# Minibinder variants against a Rhodospirillales two-component response regulator

Target sequence: MAGPARIMVIEDEPLIAMGIQMMLEGLGHEVPAVVDCAADAVAAAARERFDLVLADVRLKGDEDGIHAVERILALQPVAVLFLTGNPDELRLRGFDHMPVLAKPFVPASLERALKRLLAPI

Starting binder: ESELDKVLKKFSPDSQVQFFIFLSYLIEKKDKKGKLSEELLDDLKNRLKKYSKDPEFYDEVFRALKEAIENQ

This is the structural model for those sequences.
Amino acid sequence: MAGPARIMVIEDEPLIAMGIQMMLEGLGHEVPAVVDCAADAVAAAARERFDLVLADVRLKGDEDGIHAVERILALQPVAVLFLTGNPDELRLRGFDHMPVLAKPFVPASLERALKRLLAPI
Amino acid sequence: ESELDKVLKKFSPDSQVQFFIFLSYLIEKKDKKGKLSEELLDDLKNRLKKYSKDPEFYDEVFRALKEAIENQ
């Protein structure tokens, strides 16, 4: 991907969300949406386009990050990177083919994942 | 027990670990005197305000964060 990507972050822990946003911006990307629940993520995807959605798998409330991503993908094509402390949850839900970054992660791991996902084909 | 430790206990253990990784990222942004630039400090403060459903708590978080980073 030449130039900055527009990234949505779905994370319900405020300090973690801030840290992710700052790391992404430090890599030269834009983060126009940081949301803490599936409903707000879907609303953001209905209002604007994104190049990537970073989604924590576990969220407070009735819908988790997998539910949020499913609904977002119904609205627009977008690359997805899941964040999880438990990758088996993705496997059990049939999402183990999706890119994942295990929590905890270091900034270099986030950068490598982004380069793979946003690289030109 | 530091002030940052007291604040972080209000978060889950997994979130605490990820936050310490974020602290390591911020430590690399220190200047040669071991200080964060005023521009970065203002940016952090403004971001914490954006996430504050409890602004007094996040002011506490900001003070604890700055102390922890700059005392290293």
């Amino acid at each position: 991907m030449a130039g900055p990507a527009r990234i949505m972050v779905i994370e319900d822990e405020p300090l973690i969300a801030m840290g992710i946003q700052m790391m992404l911006e430090g890599l030269g990307h834009e983060v126009p949406a940081v949301v803490d629940c599936a409903a707000d993520a879907v609303a953001a995807a209905a209002r604007e386009r994104f190049d990537l959605v970073l989604a924590d798998v576990r969220l407070k409330g009735d819908e988790d990050g997998i539910h949020a991503v499913e609904r977002i993908l119904a609205l627009q094509p977008v690359a997805v990177l899941f964040l999880t402390g438990n990758p088996d949850e993705l496997r059990l839900r049939g999402f183990d083919h999706m890119p994942v970054l295990a929590k905890p992660f270091v900034p270099a791991s986030l950068e490598r994942a982004l380069k793979r996902l946003l690289a030109p084909i | 027990e530091s002030e940052l430790d007291k604040v972080l206990k209000k978060f889950s253990p997994d979130s605490q670990v990820q936050f310490f990784i974020f602290l390591s990222y911020l430590i690399e942004k220190k200047d040669k005197k071991g200080k964060l630039s005023e521009e970065l400090l203002d940016d952090l403060k403004n971001r914490l305000k954006k996430y504050s459903k409890d602004p007094e708590f996040y002011d506490e978080v900001f003070r604890a964060l700055k102390e922890a980073i700059e005392n290293q």

All structures and binding effects described here, however plausible, were computed rather than measured.

## The surface around target L15 and I16

F11L+Q18L+K45R yielded a binder predicted to grip the target far less firmly than the starting design, which remained the current lead. Binder F11 had rested against target L15, and binder Q18 had contacted target I16, P104 and F105, hydrogen-bonding to the F105 backbone. Binder K45 had no stable partner. Leucine cannot make that hydrogen bond, a possible cause, but the variant could not be reliably placed on the target.

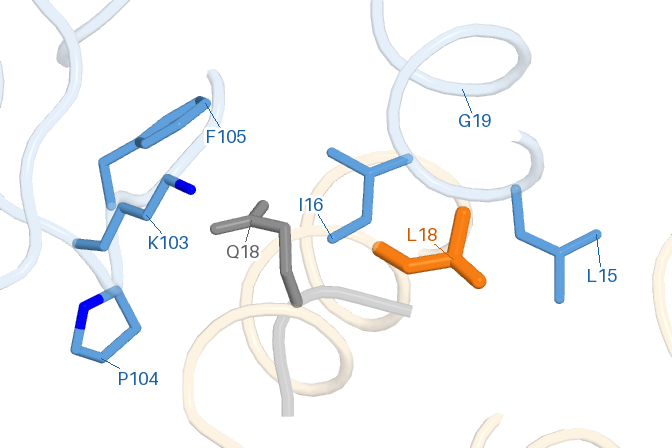
Q18L beside target I16, P104 and F105, with the old side chain gray, the new one orange and target residues blue. The close-ups each come from a single predicted structure, whose polar contacts are dashed; a bond that most other predictions lack is treated as absent in the text.

With S15A+R47K+Y51F, predicted affinity rose, and this variant became the current lead. Binder A15 settled against target E13 and I16, which serine had only grazed. Binder K47 kept the salt bridge to target E25, while F51 stayed against target M18 and V34 but left P14. Both positions gave up hydrogen bonds to target Q21, whereas binder S12 gained one to target E13. No single change could be credited.

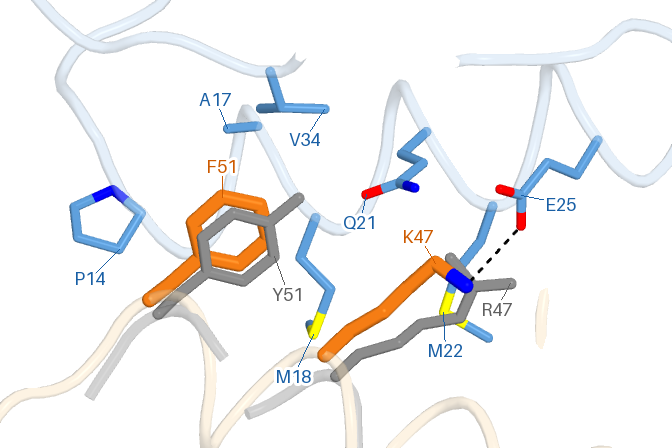
R47K and Y51F near target M18, Q21, E25 and V34.

F11W+A15N+L40E was tried; modelled binding dropped sharply, and no dependable complex emerged. The changes put a larger ring where binder F11 had met target L15, an amide where binder A15 had met target E13 and I16, and a charge where binder L40 had met target M22. Crowding or a polar group on a greasy surface might have been responsible.

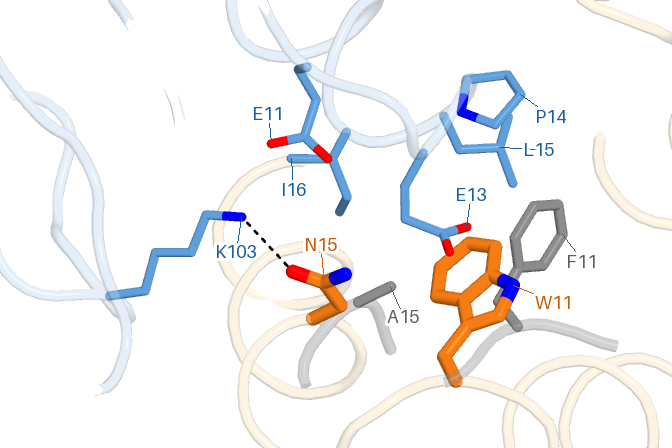
A15N and F11W near target E13, L15 and I16.

A15V+F19R+L40P gave a binder expected to hold the target much more weakly than the current lead. Its position on the target was unresolved. Arginine plausibly suited target L15 less than binder F19 had, and proline may have distorted binder helix 3 where L40 met target M22. Valine also added bulk beside target E13 and I16.

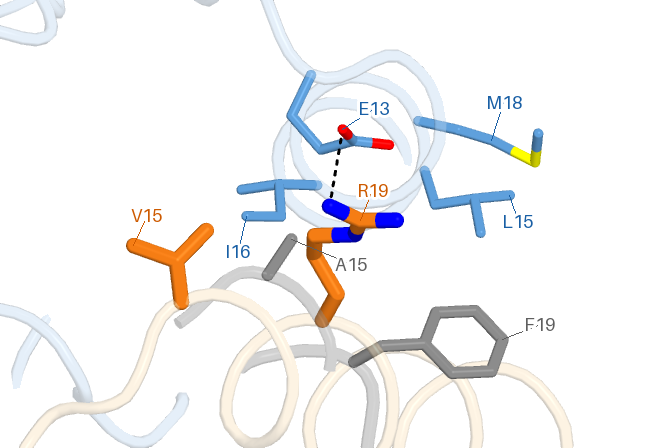
F19R and A15V near target E13, L15 and I16.

After A15P+Q18K+L44Q, computed affinity fell steeply, with no credible binding arrangement. Proline replaced the binder alanine beside target I16, lysine replaced the amide bonded to the target F105 backbone, and polar glutamine replaced the leucine covering target M18 and M22. Any of these could have contributed.

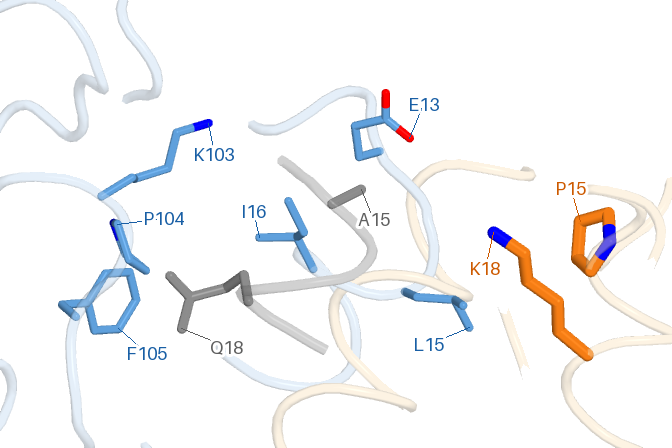
Q18K and A15P near target I16, P104 and F105, with the variant laid onto the earlier design's pose.

## Binder helix 3 and the target M18 patch

L44I+K47P+F51K was tested; predicted binding dropped heavily, and the variant found no convincing position. All three binder residues had contacted target M18. Proline removed the lysine that paired with target E25 and probably strained the helix, while K51 put a charge where a ring had covered target V34.

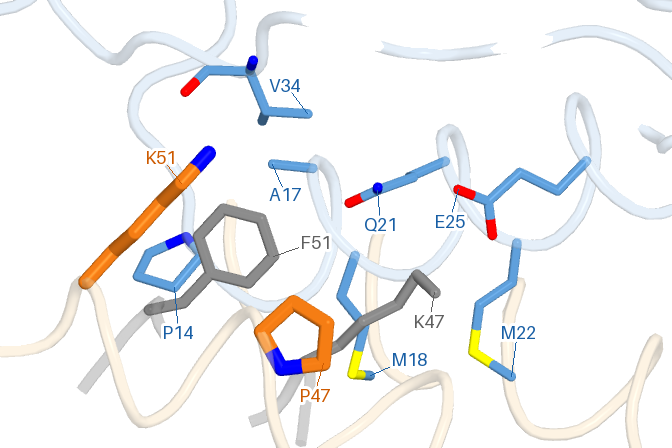
F51K and K47P near target M18, E25 and V34, with the variant laid onto the earlier design's pose.

F19L+D43M+F51L produced a binder with a weaker modelled grip than the current lead. Binder L19 kept target L15 and added I16, and binder M43 exchanged a like-charge approach to target E25 for contact with M22. However, binder L51 left target V34 for P14 and L15, and the hydrogen bond from binder S12 to target E13 disappeared. These losses may have outweighed the gains.

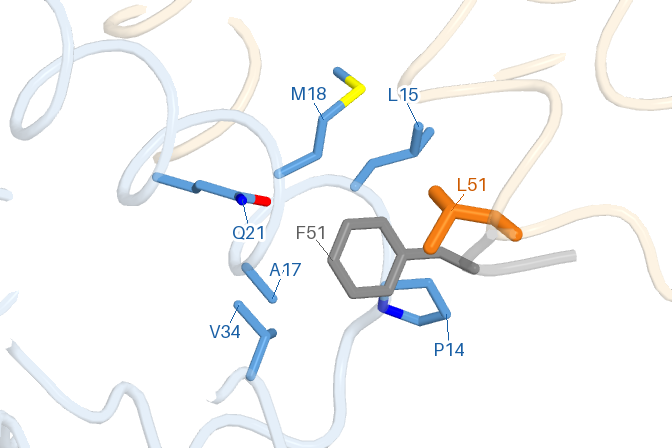
F51L among target P14, L15, M18 and V34.

With F22I+Y25V+F51W, expected affinity declined. Binder F22 had spanned target M18, G19, M22 and M23, but isoleucine reached only G19. Binder V25 kept target P107 and lost M23, while W51 traded target M18 for P14 and A17. Binder L26 newly reached target M22, but S12 lost its hydrogen bond and I21 left target P104. Thinner coverage of the methionines was a likely cost.

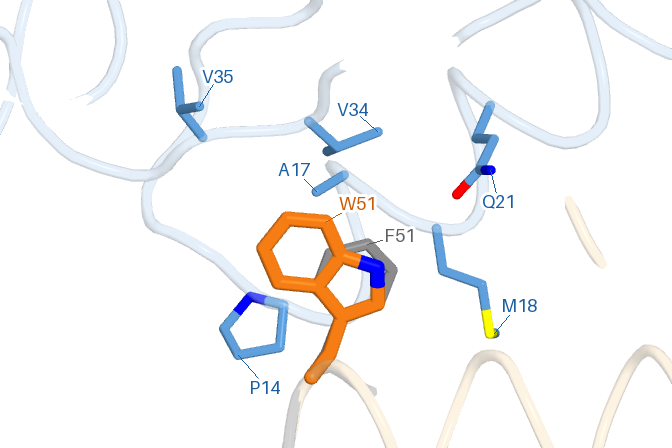
F51W among target P14, A17, M18 and V34.

## Binder helix 2 and target P104 to P107

L8E+I21T+D43E was tried; computed binding fell sharply, leaving no trustworthy complex. Binder I21 had lain along target P104, F105 and V106, a nonpolar stretch that the smaller, polar threonine probably suited less. Binder L8, which had brushed target L15, became charged, and position 43, near target E25, stayed acidic.

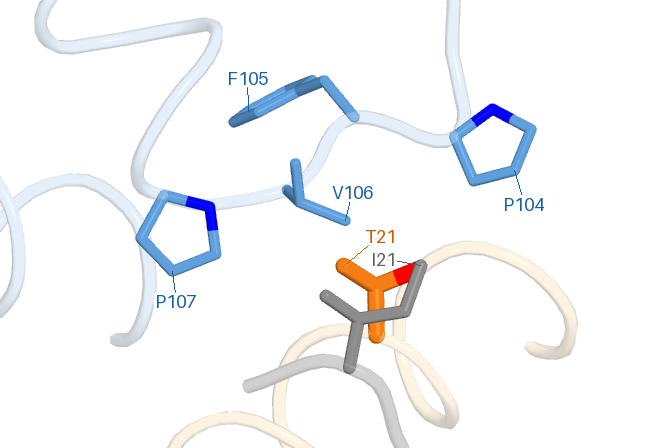
I21T beside target P104, F105 and V106.

Y25F+L40E+L65F yielded a binder predicted to hold far less firmly than the current lead, and its placement was uncertain. Binder Y25, against target M23 and P107, lost only its hydroxyl, and binder L65 had no regular target contact. L40E had now appeared in two much weaker variants, suggesting, without isolating the effect, that a charge was unwelcome beside target M22.

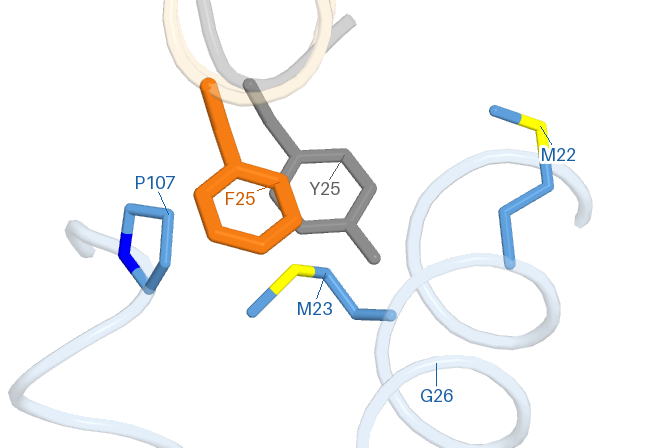
Y25F near target M23 and P107.

## Polar contacts at target Q21, E25 and K103

Through A15D+F51H+F57Y, predicted affinity increased, and the variant became the current lead. Binder D15 formed a salt bridge with target K103, despite lying near the like-charged target E11. Binder H51 kept target M18 and V34, added P14 and A17, and hydrogen-bonded to Q21. Binder Y57 made no lasting target contact. Elsewhere, binder V7 reached target L15 and binder F11 reached target E13 and I16, although the S12 hydrogen bond and I21's contact with target P104 were lost. The new polar pairings offered a plausible joint explanation.

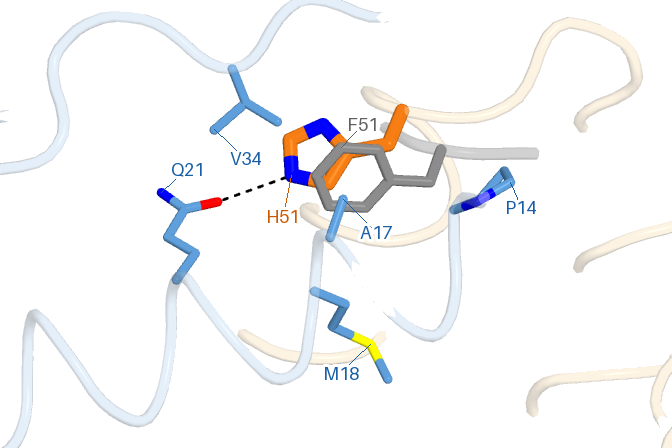
F51H among target P14, A17, M18, Q21 and V34.

D15S+K47R+K50E was tested; modelled binding dropped steeply. Binder S15 only skimmed target I16 and K103, forfeiting the salt bridge, and binder V7 left target L15. Binder R47 kept the pairing with target E25 and hydrogen-bonded to Q21, which binder E50 just brushed. The missing bridge to target K103 was the most evident suspect.

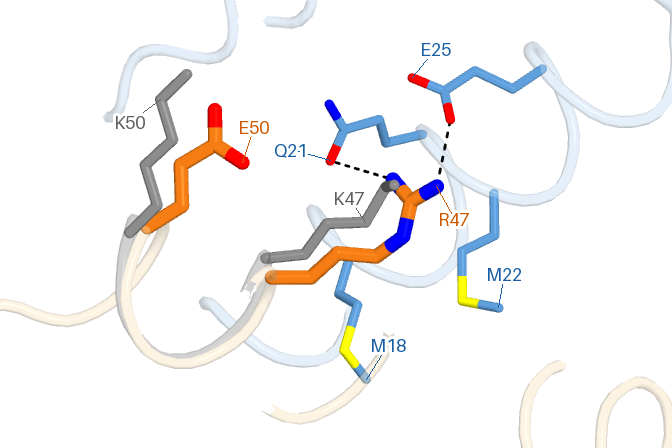
K47R and K50E near target M18, Q21, M22 and E25.

F11L+D15S+K47R gave a binder expected to grip much less firmly than the current lead. The bridge to target K103 again vanished, while binder R47 behaved as before. Binder L11 kept target L15 but lost E13 and I16, and binder V7 and L48 both left target L15. The repeated drop implicated D15S, K47R or both, without separating them.

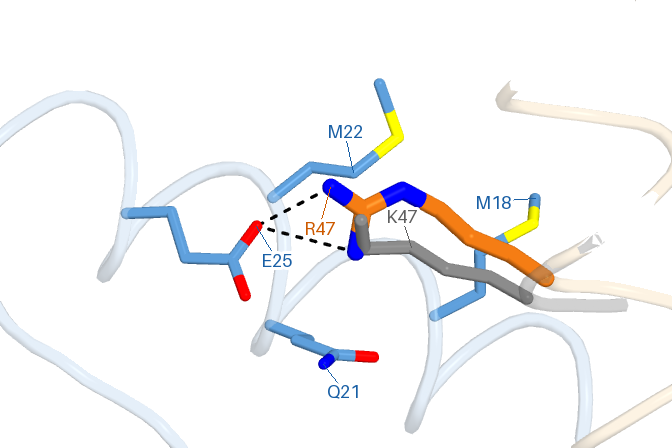
K47R near target M18, Q21, M22 and E25.

With F11L+D15S+Q18L, computed affinity fell sharply, and no reliable complex was obtained. The changes removed the binder ring beside target E13, L15 and I16, the acid paired with target K103, and the amide bonded to the target F105 backbone. Losing both polar anchors on one target loop may have been too costly.

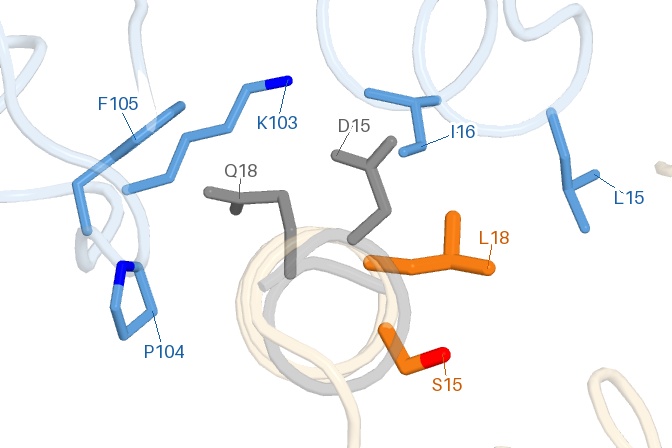
Q18L and D15S near target I16, K103 and F105.

## The target helix from L15 to E25

V7I+F22L+L40M was tried; predicted binding dropped greatly, and the variant could not be positioned with confidence. In the current lead, binder V7 touched target L15, binder F22 lay over target G19, and binder L40 grazed target M22. All three replacements stayed hydrophobic, so shape was the likelier problem. Glycine leaves a hollow that a flat ring may fill better than leucine or isoleucine.

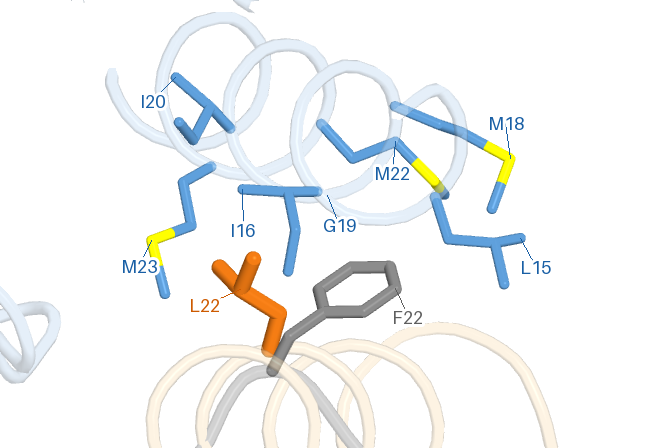
F22L near target M18, G19, M22 and M23.

F11L+K33E+L44M yielded a binder with a firmer modelled grip, and it became the current lead. Binder M44 covered target M18 and M22 as leucine had, and binder E33 had no steady partner. Binder L11 retained only target E13, while binder D15 gained target I16. These contacts did not clearly explain the improvement. They came with F11L, however, so that change was tolerable here despite its presence in earlier, much weaker variants.

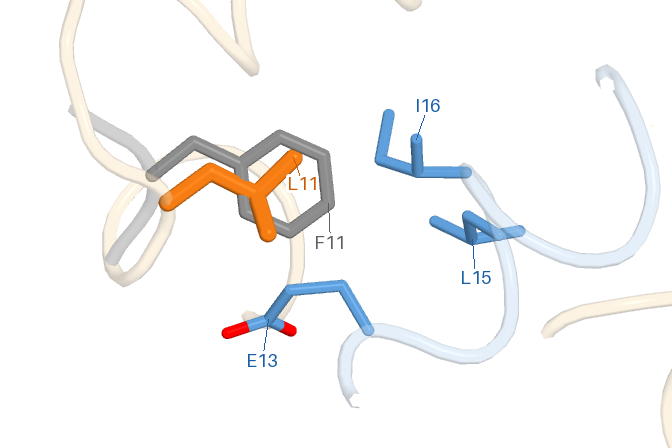
F11L near target E13, L15 and I16.

After Q18L+K47R+E70D, expected affinity fell steeply. Binder L18 still contacted target I16 and F105 but lacked the backbone hydrogen bond. Binder R47 kept the bridge to target E25 and bonded to Q21, and binder D70 had no consistent target contact. Binder V7 and L40 lost target L15 and M22, respectively. The missing backbone bond was consistent with every poor result at position 18, although K47R could also have contributed.

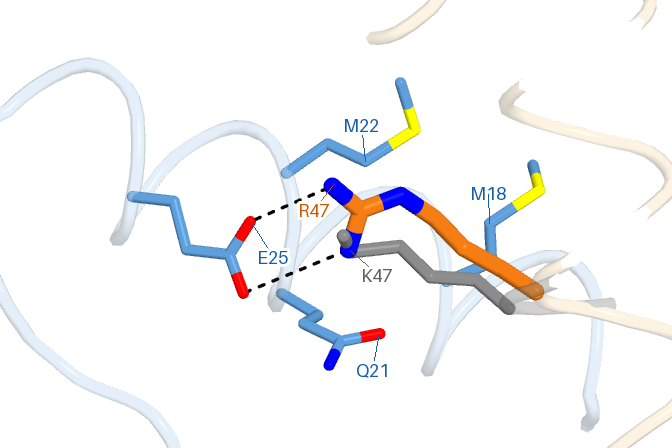
K47R near target M18, Q21, M22 and E25.

## The final design

The best design was the variant made by F11L+K33E+L44M. It differed from the start by F11L+S15D+K33E+L44M+R47K+Y51H+F57Y, formed a confidently modelled interface, and was predicted to bind far better.

Final binder: ESELDKVLKKLSPDDQVQFFIFLSYLIEKKDKEGKLSEELLDDMKNKLKKHSKDPEYYDEVFRALKEAIENQ

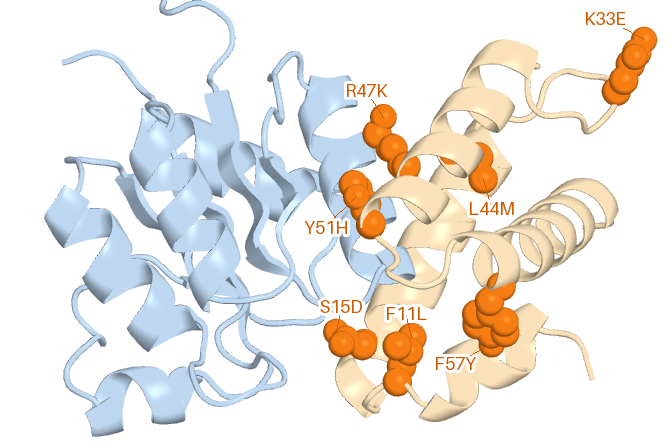
The whole final complex, with the target pale blue, the binder pale orange and side chains that differ from the start as orange spheres.

## What the target wants from a binder

The predictions favored hydrophobic coverage of the target's first helix. Binder F19 met target L15, binder F22 spanned target M18, G19, M22 and M23, and binder Y25 covered target M23. Binder L40, M44 and L48 completed this surface, while V17 and I21 met target P104 and V106.

Around that core, they favored specific polar partners: binder D15 for target K103, Q18 for the target F105 backbone, K47 for target E25, and H51, a ring able to lie against target M18 and V34 while hydrogen-bonding to Q21. Binder K53 paired with target D36, though it was never varied.

The predictions disfavored helical prolines, charged or polar replacements at binder positions 19, 21, 40 and 44, smaller side chains at 22, loss of Q18, and exchanging D15 or K47 back to serine or arginine. Because changes always came in groups, each preference remains an inference.